User: The target is an ACT domain-containing protein.

Target sequence: MEPPVIVEPGSPVRQFAVMLPNRAGALAALVKLLRTSAIEVLGLSVQDSRDATIARLILSDPDTAEHIFIEKGIPHTTCDVIVVALRESGPGLLQCLDHLMGAETNIDFAYSLMPGPEGRSMLAMHVEDYEFAVTVLQTSGFKLMYQEDLSR

Starting binder: MRVKLVREAKDYDVYLINLGNIVIITGFSKKGELIFLMELDEGKKEEDVTEEEIEEKLNEWKLMQQ

Backbone model:
Amino acid sequence: MEPPVIVEPGSPVRQFAVMLPNRAGALAALVKLLRTSAIEVLGLSVQDSRDATIARLILSDPDTAEHIFIEKGIPHTTCDVIVVALRESGPGLLQCLDHLMGAETNIDFAYSLMPGPEGRSMLAMHVEDYEFAVTVLQTSGFKLMYQEDLSR
Amino acid sequence: MRVKLVREAKDYDVYLINLGNIVIITGFSKKGELIFLMELDEGKKEEDVTEEEIEEKLNEWKLMQQ
Repeated sequence: MEPPVIVEPGSPVRQFAVMLPNRAGALAALVKLLRTSAIEVLGLSVQDSRDATIARLILSDPDTAEHIFIEKGIPHTTCDVIVVALRESGPGLLQCLDHLMGAETNIDFAYSLMPGPEGRSMLAMHVEDYEFAVTVLQTSGFKLMYQEDLSR
Repeated sequence: MRVKLVREAKDYDVYLINLGNIVIITGFSKKGELIFLMELDEGKKEEDVTEEEIEEKLNEWKLMQQ
């Protein structure tokens, strides 16, 4: 028998939250900056408030993006988000949400990723207890995506 | 979790899903495939969602497709 392969969980997907001025063109300029640096925007969620616009981003190259944000003085924070690949889009979404709610795991925010070349549905979610939520979903048979799966 | 149909279009249906602490807006193709899922603005309740807000979110999603 071959020695067992040690399978480690992948790295959590890193989401950026970028604070933008509340004015037209700020988001477009951010997206353009990333694209000119060969960074793909895989997920985008915009939350407007009275004081600021917060752009939540899931990116193909988070390390390069963070370097750019620091160099350009772009205010940002990061957090880990759960990304689930949905094979059966409609029922899979509701089952995923139902499993988390049934396990009393609150979802702080959620959004779909932009369609990839395959067109598969992917859902990003932020929860307080990342490891517990991952365990709930894996035990229920959902496919989790890790940063290594997105950062090609 | 409460699910409410808010728009029936030719090619898709739009729902609000109340997760207790947030409300999301999601669109499904007529075959049940997820088209989009986005969060409503902070503090919004499902009963307070207007037609204008739904249109705004749909337009936001369409712009992201480009």

Advisor: All structures here are modeled, so every effect on binding is a prediction rather than a measurement.

User: What do Asn21Asp and Leu37Val do to the binder?

Advisor: Predicted affinity falls, and the start remains the working design. Binder Asn21, in a loop, hydrogen-bonds to the backbone of target Ile107. Leu37, on the binder's fourth strand, nestles among target Leu93, Ala110, Tyr111 and Leu123 while its backbone bonds to Ser112. Valine may underfill that pocket, but the variant has no reliable placement and either change could be responsible.

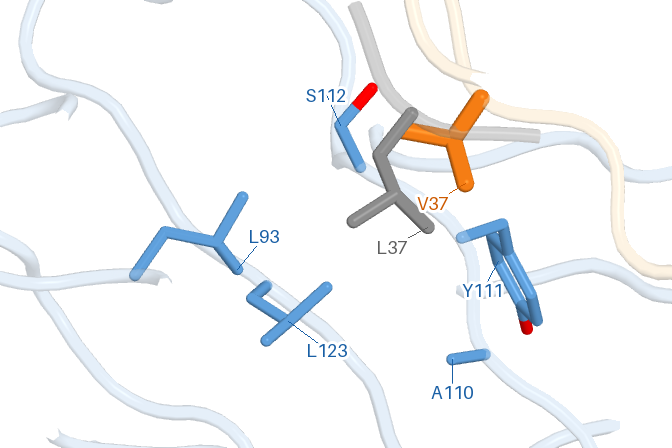
Leu37Val overlaid on the earlier pose, with the old side chain gray, the new one orange and target residues, including Leu93 and Leu123, blue. In every panel, a dashed line is a polar contact in that particular model; only those that persist from model to model count as bonds in the text.

User: And Asn21Tyr alone?

Advisor: It is predicted to bind worse and is dropped. No dependable pose shows what becomes of the bond to target Ile107; perhaps the bulky ring fits poorly beside this loop.

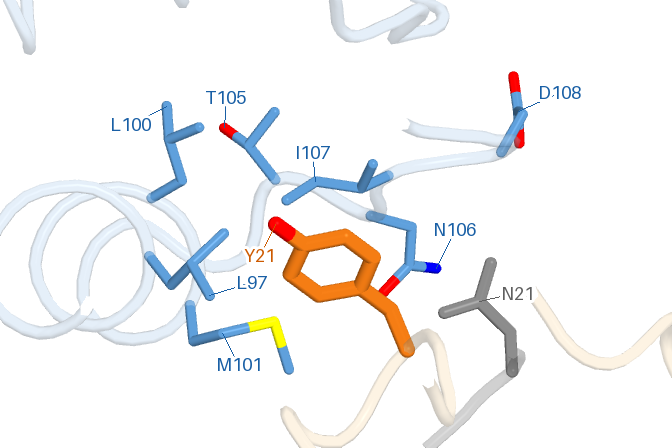
Asn21Tyr overlaid on the earlier pose, near target Asn106 and Ile107.

User: What about Ile24Leu with Glu39Pro?

Advisor: The predicted gain is large, and both enter the working design. On the binder's third strand, Ile24 only grazes target Leu97, whereas Leu24 rests against Ala110. On the fourth, Glu39 gives up a salt bridge to target Arg56 and contact with Phe109, and Pro39 meets target Gln47. Binder Leu40 gains a backbone hydrogen bond to that glutamine, while binder Leu34 loses one to target Ser121. Leucine may fit more snugly and proline may steady the backbone, but their contributions cannot be separated.

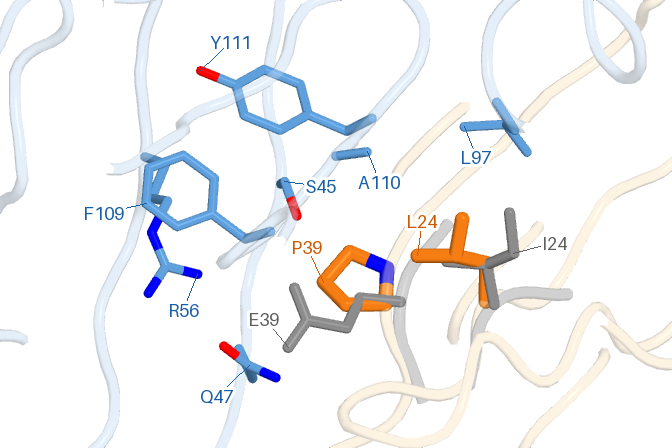
Ile24Leu and Glu39Pro with target Gln47, Arg56, Leu97 and Ala110.

User: How do Leu24Trp and Met64Leu fare?

Advisor: Predicted affinity falls sharply, so neither stays. In the working design, Leu24 touches target Ala110, and Met64, on the binder's helix, lies against target Leu44 and Met114. Tryptophan may be too large for its space, though the variant's position is too uncertain to tell.

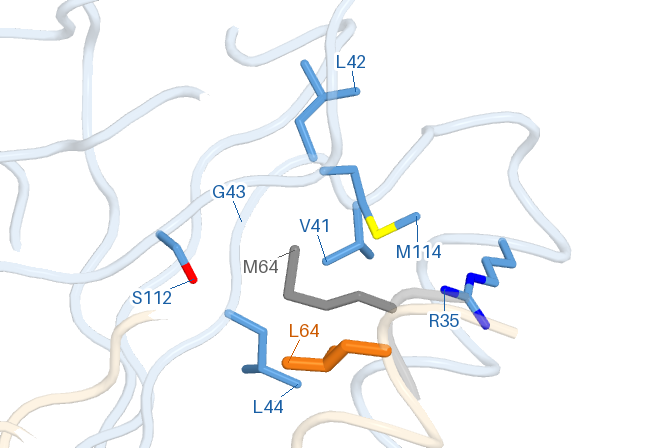
Met64Leu overlaid on the earlier pose, near target Leu44 and Met114.

User: What comes of Val3Ile and Glu33Gln?

Advisor: Predicted binding is about the same, and the working design stands. Ile3, on the binder's first strand, firms up a faint contact with target Leu94, but binder Met1 loses its own contact there. Binder Gln33 turns a loop's light touch on target Ser89 into a hydrogen bond, without evident benefit.

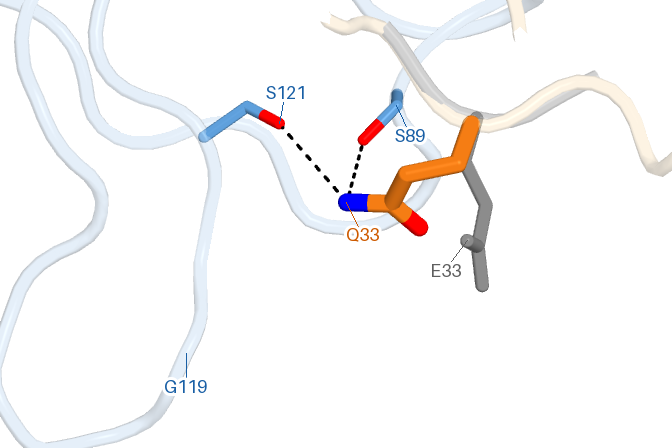
Glu33Gln with target Ser89, Gly119 and Ser121.

User: And Ile22Phe with Leu37Arg?

Advisor: The pair is computed to be very unfavorable and is discarded. Binder Ile22 normally sits against target Ile107 and Asp108, and binder Leu37 fills the pocket by target Leu93. Burying arginine's charge there would probably be costly, but no trustworthy complex emerges, and the larger phenylalanine may also interfere.

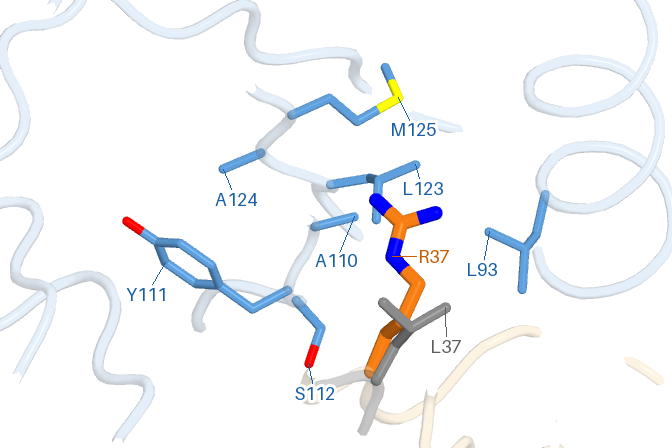
Leu37Arg overlaid on the earlier pose, near target Leu93, Tyr111 and Leu123.

User: What happens with Phe36Leu and Leu63Arg?

Advisor: This variant is predicted to bind far worse and is set aside. Binder position 36 only brushes target Ser112 with either side chain, and helix position 63 makes no lasting target contact before or after. The contacts do not explain the loss.

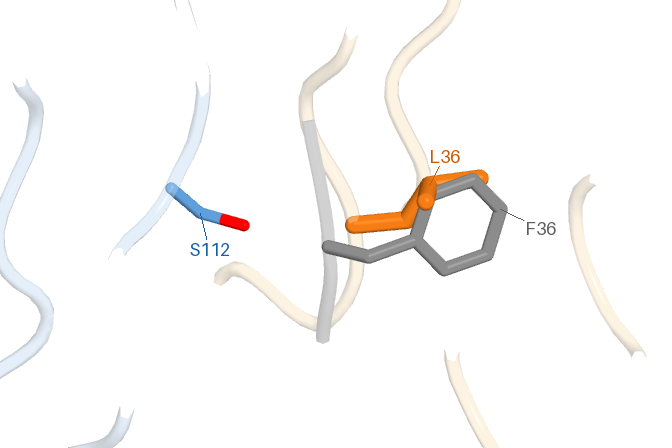
Phe36Leu beside target Ser112.

User: How about Leu19Val and Leu24Ala?

Advisor: They bring a large predicted loss, so both leucines stay. Binder Leu19 reaches from a loop to target Met101 and Ile107, and binder Leu24 to target Ala110. The new contacts are uncertain, but shortening both side chains plausibly leaves this hydrophobic surface poorly covered.

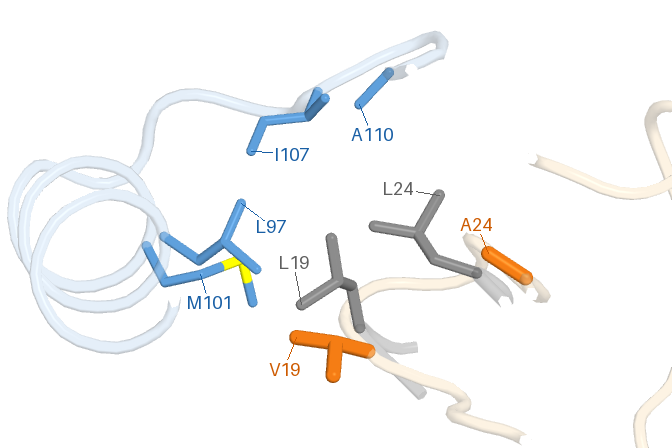
Leu19Val and Leu24Ala overlaid on the earlier pose, near target Met101, Ile107 and Ala110.

User: What about Trp61Phe with Met64Leu?

Advisor: Predicted affinity hardly moves, and neither is kept. Binder position 61 loses a marginal contact with target Ser112. Binder Leu64 retains target Leu44 and Met114, adding Val41, Gly43 and a backbone hydrogen bond to Arg35, while binder Leu63 reaches target Val31. Since Leu64 is tolerated here, Leu24Trp is the likelier cause of the loss when those two are paired.

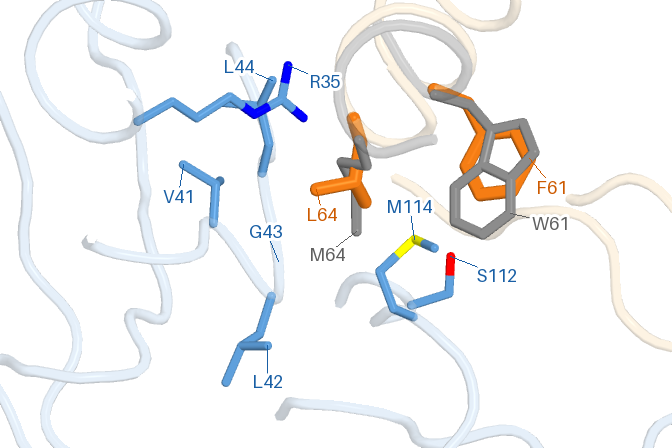
Trp61Phe and Met64Leu with target Arg35, Leu44, Ser112 and Met114.

User: And Leu37Glu with Met64Ile?

Advisor: They are predicted to weaken binding greatly and are rejected. The variant finds no convincing pose. Glutamate would put a charge where binder Leu37 meets target Leu93 and Leu123, a likely penalty, although branched isoleucine could also fit poorly by target Leu44.

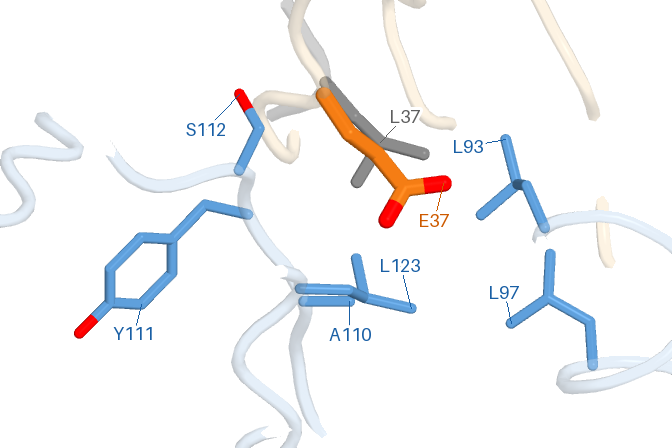
Leu37Glu overlaid on the earlier pose, near target Leu93, Ala110 and Leu123.

User: What do Leu37Tyr and Glu56Arg do?

Advisor: Predicted affinity falls steeply, leaving the working design as it is. Binder Glu56, on the helix, has no stable target partner, whereas binder Leu37 is closely surrounded. That suggests tyrosine crowds the pocket, though neither change is isolated and the new arrangement is unresolved.

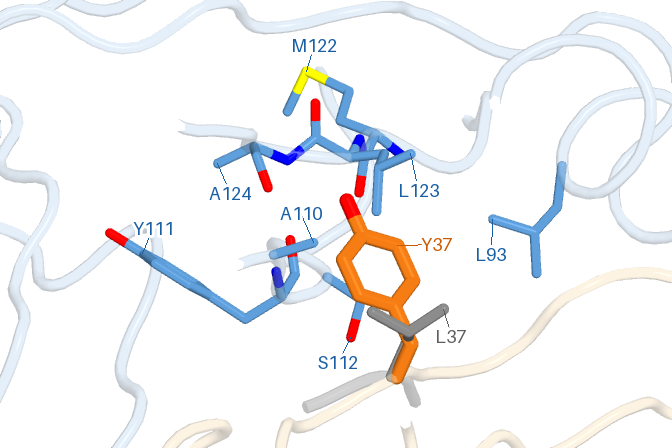
Leu37Tyr overlaid on the earlier pose, near target Leu93, Ser112 and Leu123.

User: What comes of Leu24Arg with Glu60Leu?

Advisor: The predicted loss is large, and neither is carried forward. In the working design, Leu24 rests on target Ala110, and Glu60, on the helix, just reaches target Val46. The variant's own contacts are unclear. A long, charged arginine at a nonpolar site seems the likelier problem, but the second change cannot be ruled out.

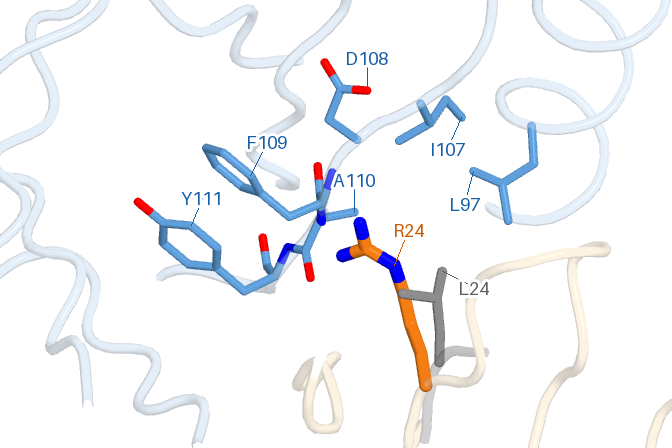
Leu24Arg overlaid on the earlier pose, near target Leu97, Ile107 and Ala110.

User: And Leu34Gln alone?

Advisor: It is computed to be strongly unfavorable, so leucine stays. Binder Leu34 leans from a loop onto target Ser121, and with glutamine the binder cannot be placed reliably. Nonpolar packing here seems to matter more than the modest contact suggests.

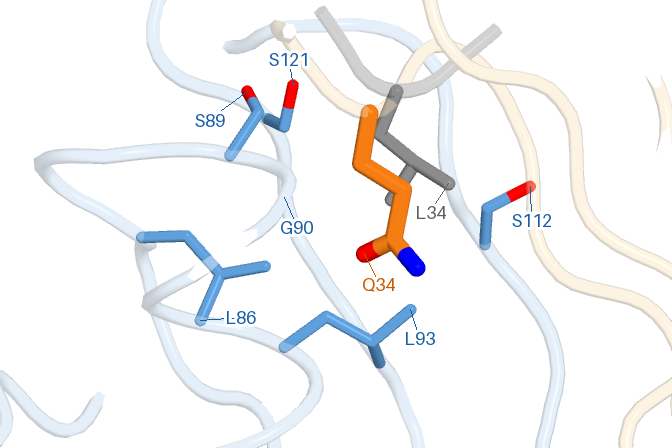
Leu34Gln overlaid on the earlier pose, near target Leu93, Ser112 and Ser121.

User: How does Glu42Tyr fare?

Advisor: It is computed to be roughly neutral and is not adopted. Either residue in this binder loop touches target Ser49 and bonds backbone to backbone with Asp48. Tyrosine adds hydrogen bonds to target Gln47 and Arg56 and packing against Gln47 and Ile54. However, binder Glu56 now lies near target Asp48, and their repulsion may offset those additions.

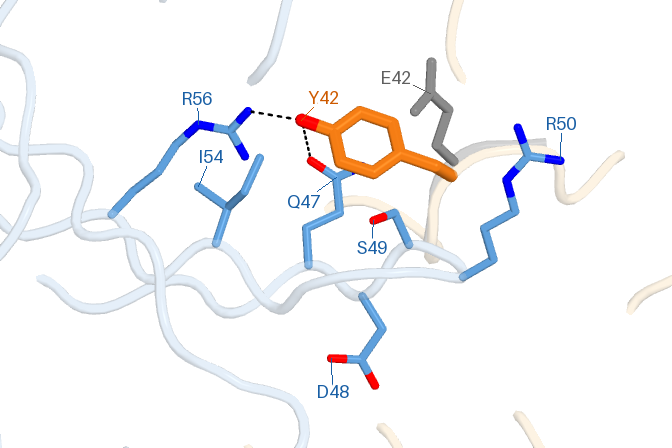
Glu42Tyr with target Gln47, Asp48, Ser49, Ile54 and Arg56.

User: What about Asn21Lys?

Advisor: Predicted affinity is essentially unchanged, so asparagine stays. Binder Lys21 gives up the hydrogen bond to the backbone of target Ile107 and only skims Asn106. That bond therefore seems dispensable, and tyrosine's predicted loss here more likely reflects its rigid bulk.

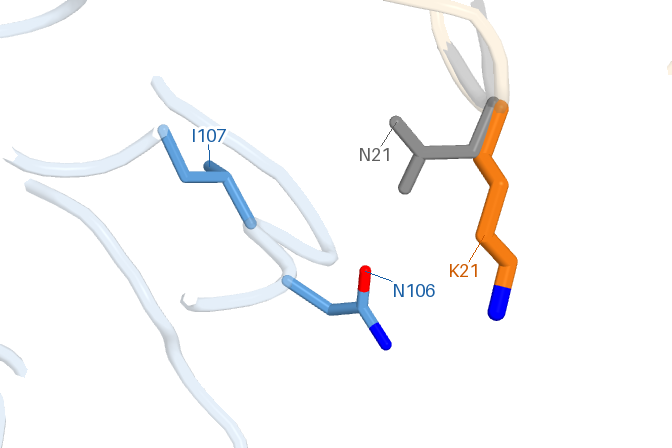
Asn21Lys with target Asn106 and Ile107.

User: And Glu60Val?

Advisor: Predicted affinity rises sharply, and valine joins the working design. Where binder Glu60 only grazes target Val46, Val60 sits against both Leu44 and Val46. Replacing a charge with a compact nonpolar side chain probably suits this hydrophobic strand. Elsewhere, binder Phe28 meets target Ser89 and binder Leu63 meets target Ala28. The gain comes even though binder Gly32 loses its backbone bond with target Gly90 and binder Glu56 approaches the similarly charged target Asp48.

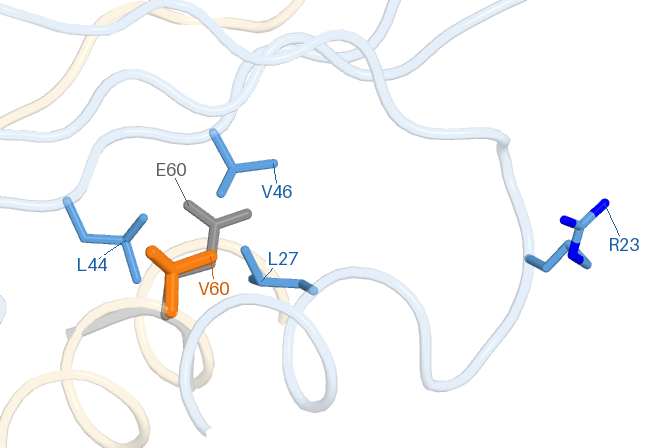
Glu60Val with target Leu27, Leu44 and Val46.

User: What happens with Glu56Lys and Gln65Ala?

Advisor: They are predicted to strengthen binding, and both are kept. On the binder's helix, Lys56 replaces the like-charge pairing with target Asp48 by a salt bridge. Binder position 65 touches target Met114 as either glutamine or alanine. The charge reversal is the more plausible source of the gain, though no variant isolates it.

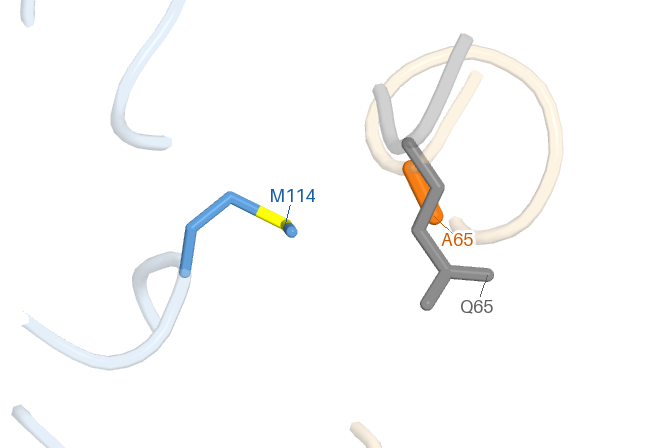
Gln65Ala beside target Met114.

User: Which design is best overall?

Advisor: The one carrying Ile24Leu, Glu39Pro, Glu56Lys, Glu60Val and Gln65Ala. It is predicted to bind far better than the start, with a confidently modeled interface.

Final binder: MRVKLVREAKDYDVYLINLGNIVLITGFSKKGELIFLMPLDEGKKEEDVTEEEIEKKLNVWKLMAQ

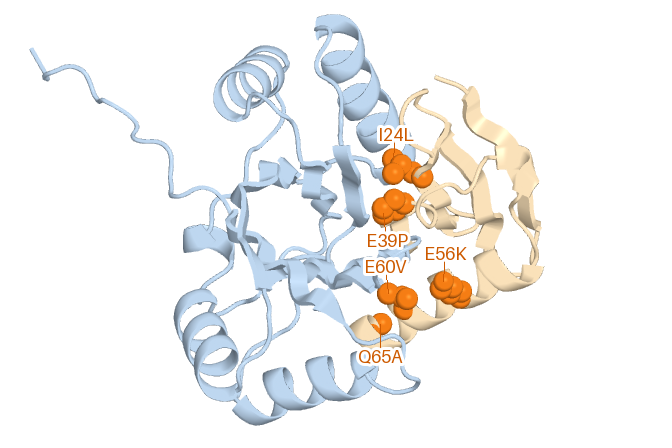
The whole final complex, with the target pale blue, the binder pale orange and side chains that differ from the start as orange spheres.

User: What does this target want from a binder?

Advisor: The predictions favor nonpolar side chains of closely matched size. Binder Leu37 fills the pocket formed by target Leu93, Ala110, Tyr111 and Leu123 while its backbone pairs with Ser112. Leucine is also favored at binder position 24 against target Ala110, at 19 against Leu97, Met101 and Ile107, and at 34 against Ser121. Of these four, only position 34 is changed on its own, so the others are less certain.

Along the binder's helix, the predictions favor valine at 60 against target Leu44 and Val46, methionine or leucine at 64 against Leu44 and Met114, and probably lysine at 56 opposite Asp48. Binder Pro39 appears to suit the surface by target Gln47.

They disfavor variants with charged, aromatic or smaller side chains at binder positions 24 and 37, as well as glutamine at 34, tyrosine at 21 and glutamate at 60. Variants with extra hydrogen bonds from loop positions 33 and 42 show no clear predicted gain, so hydrophobic fit and complementary charge seem to matter more than simply adding contacts.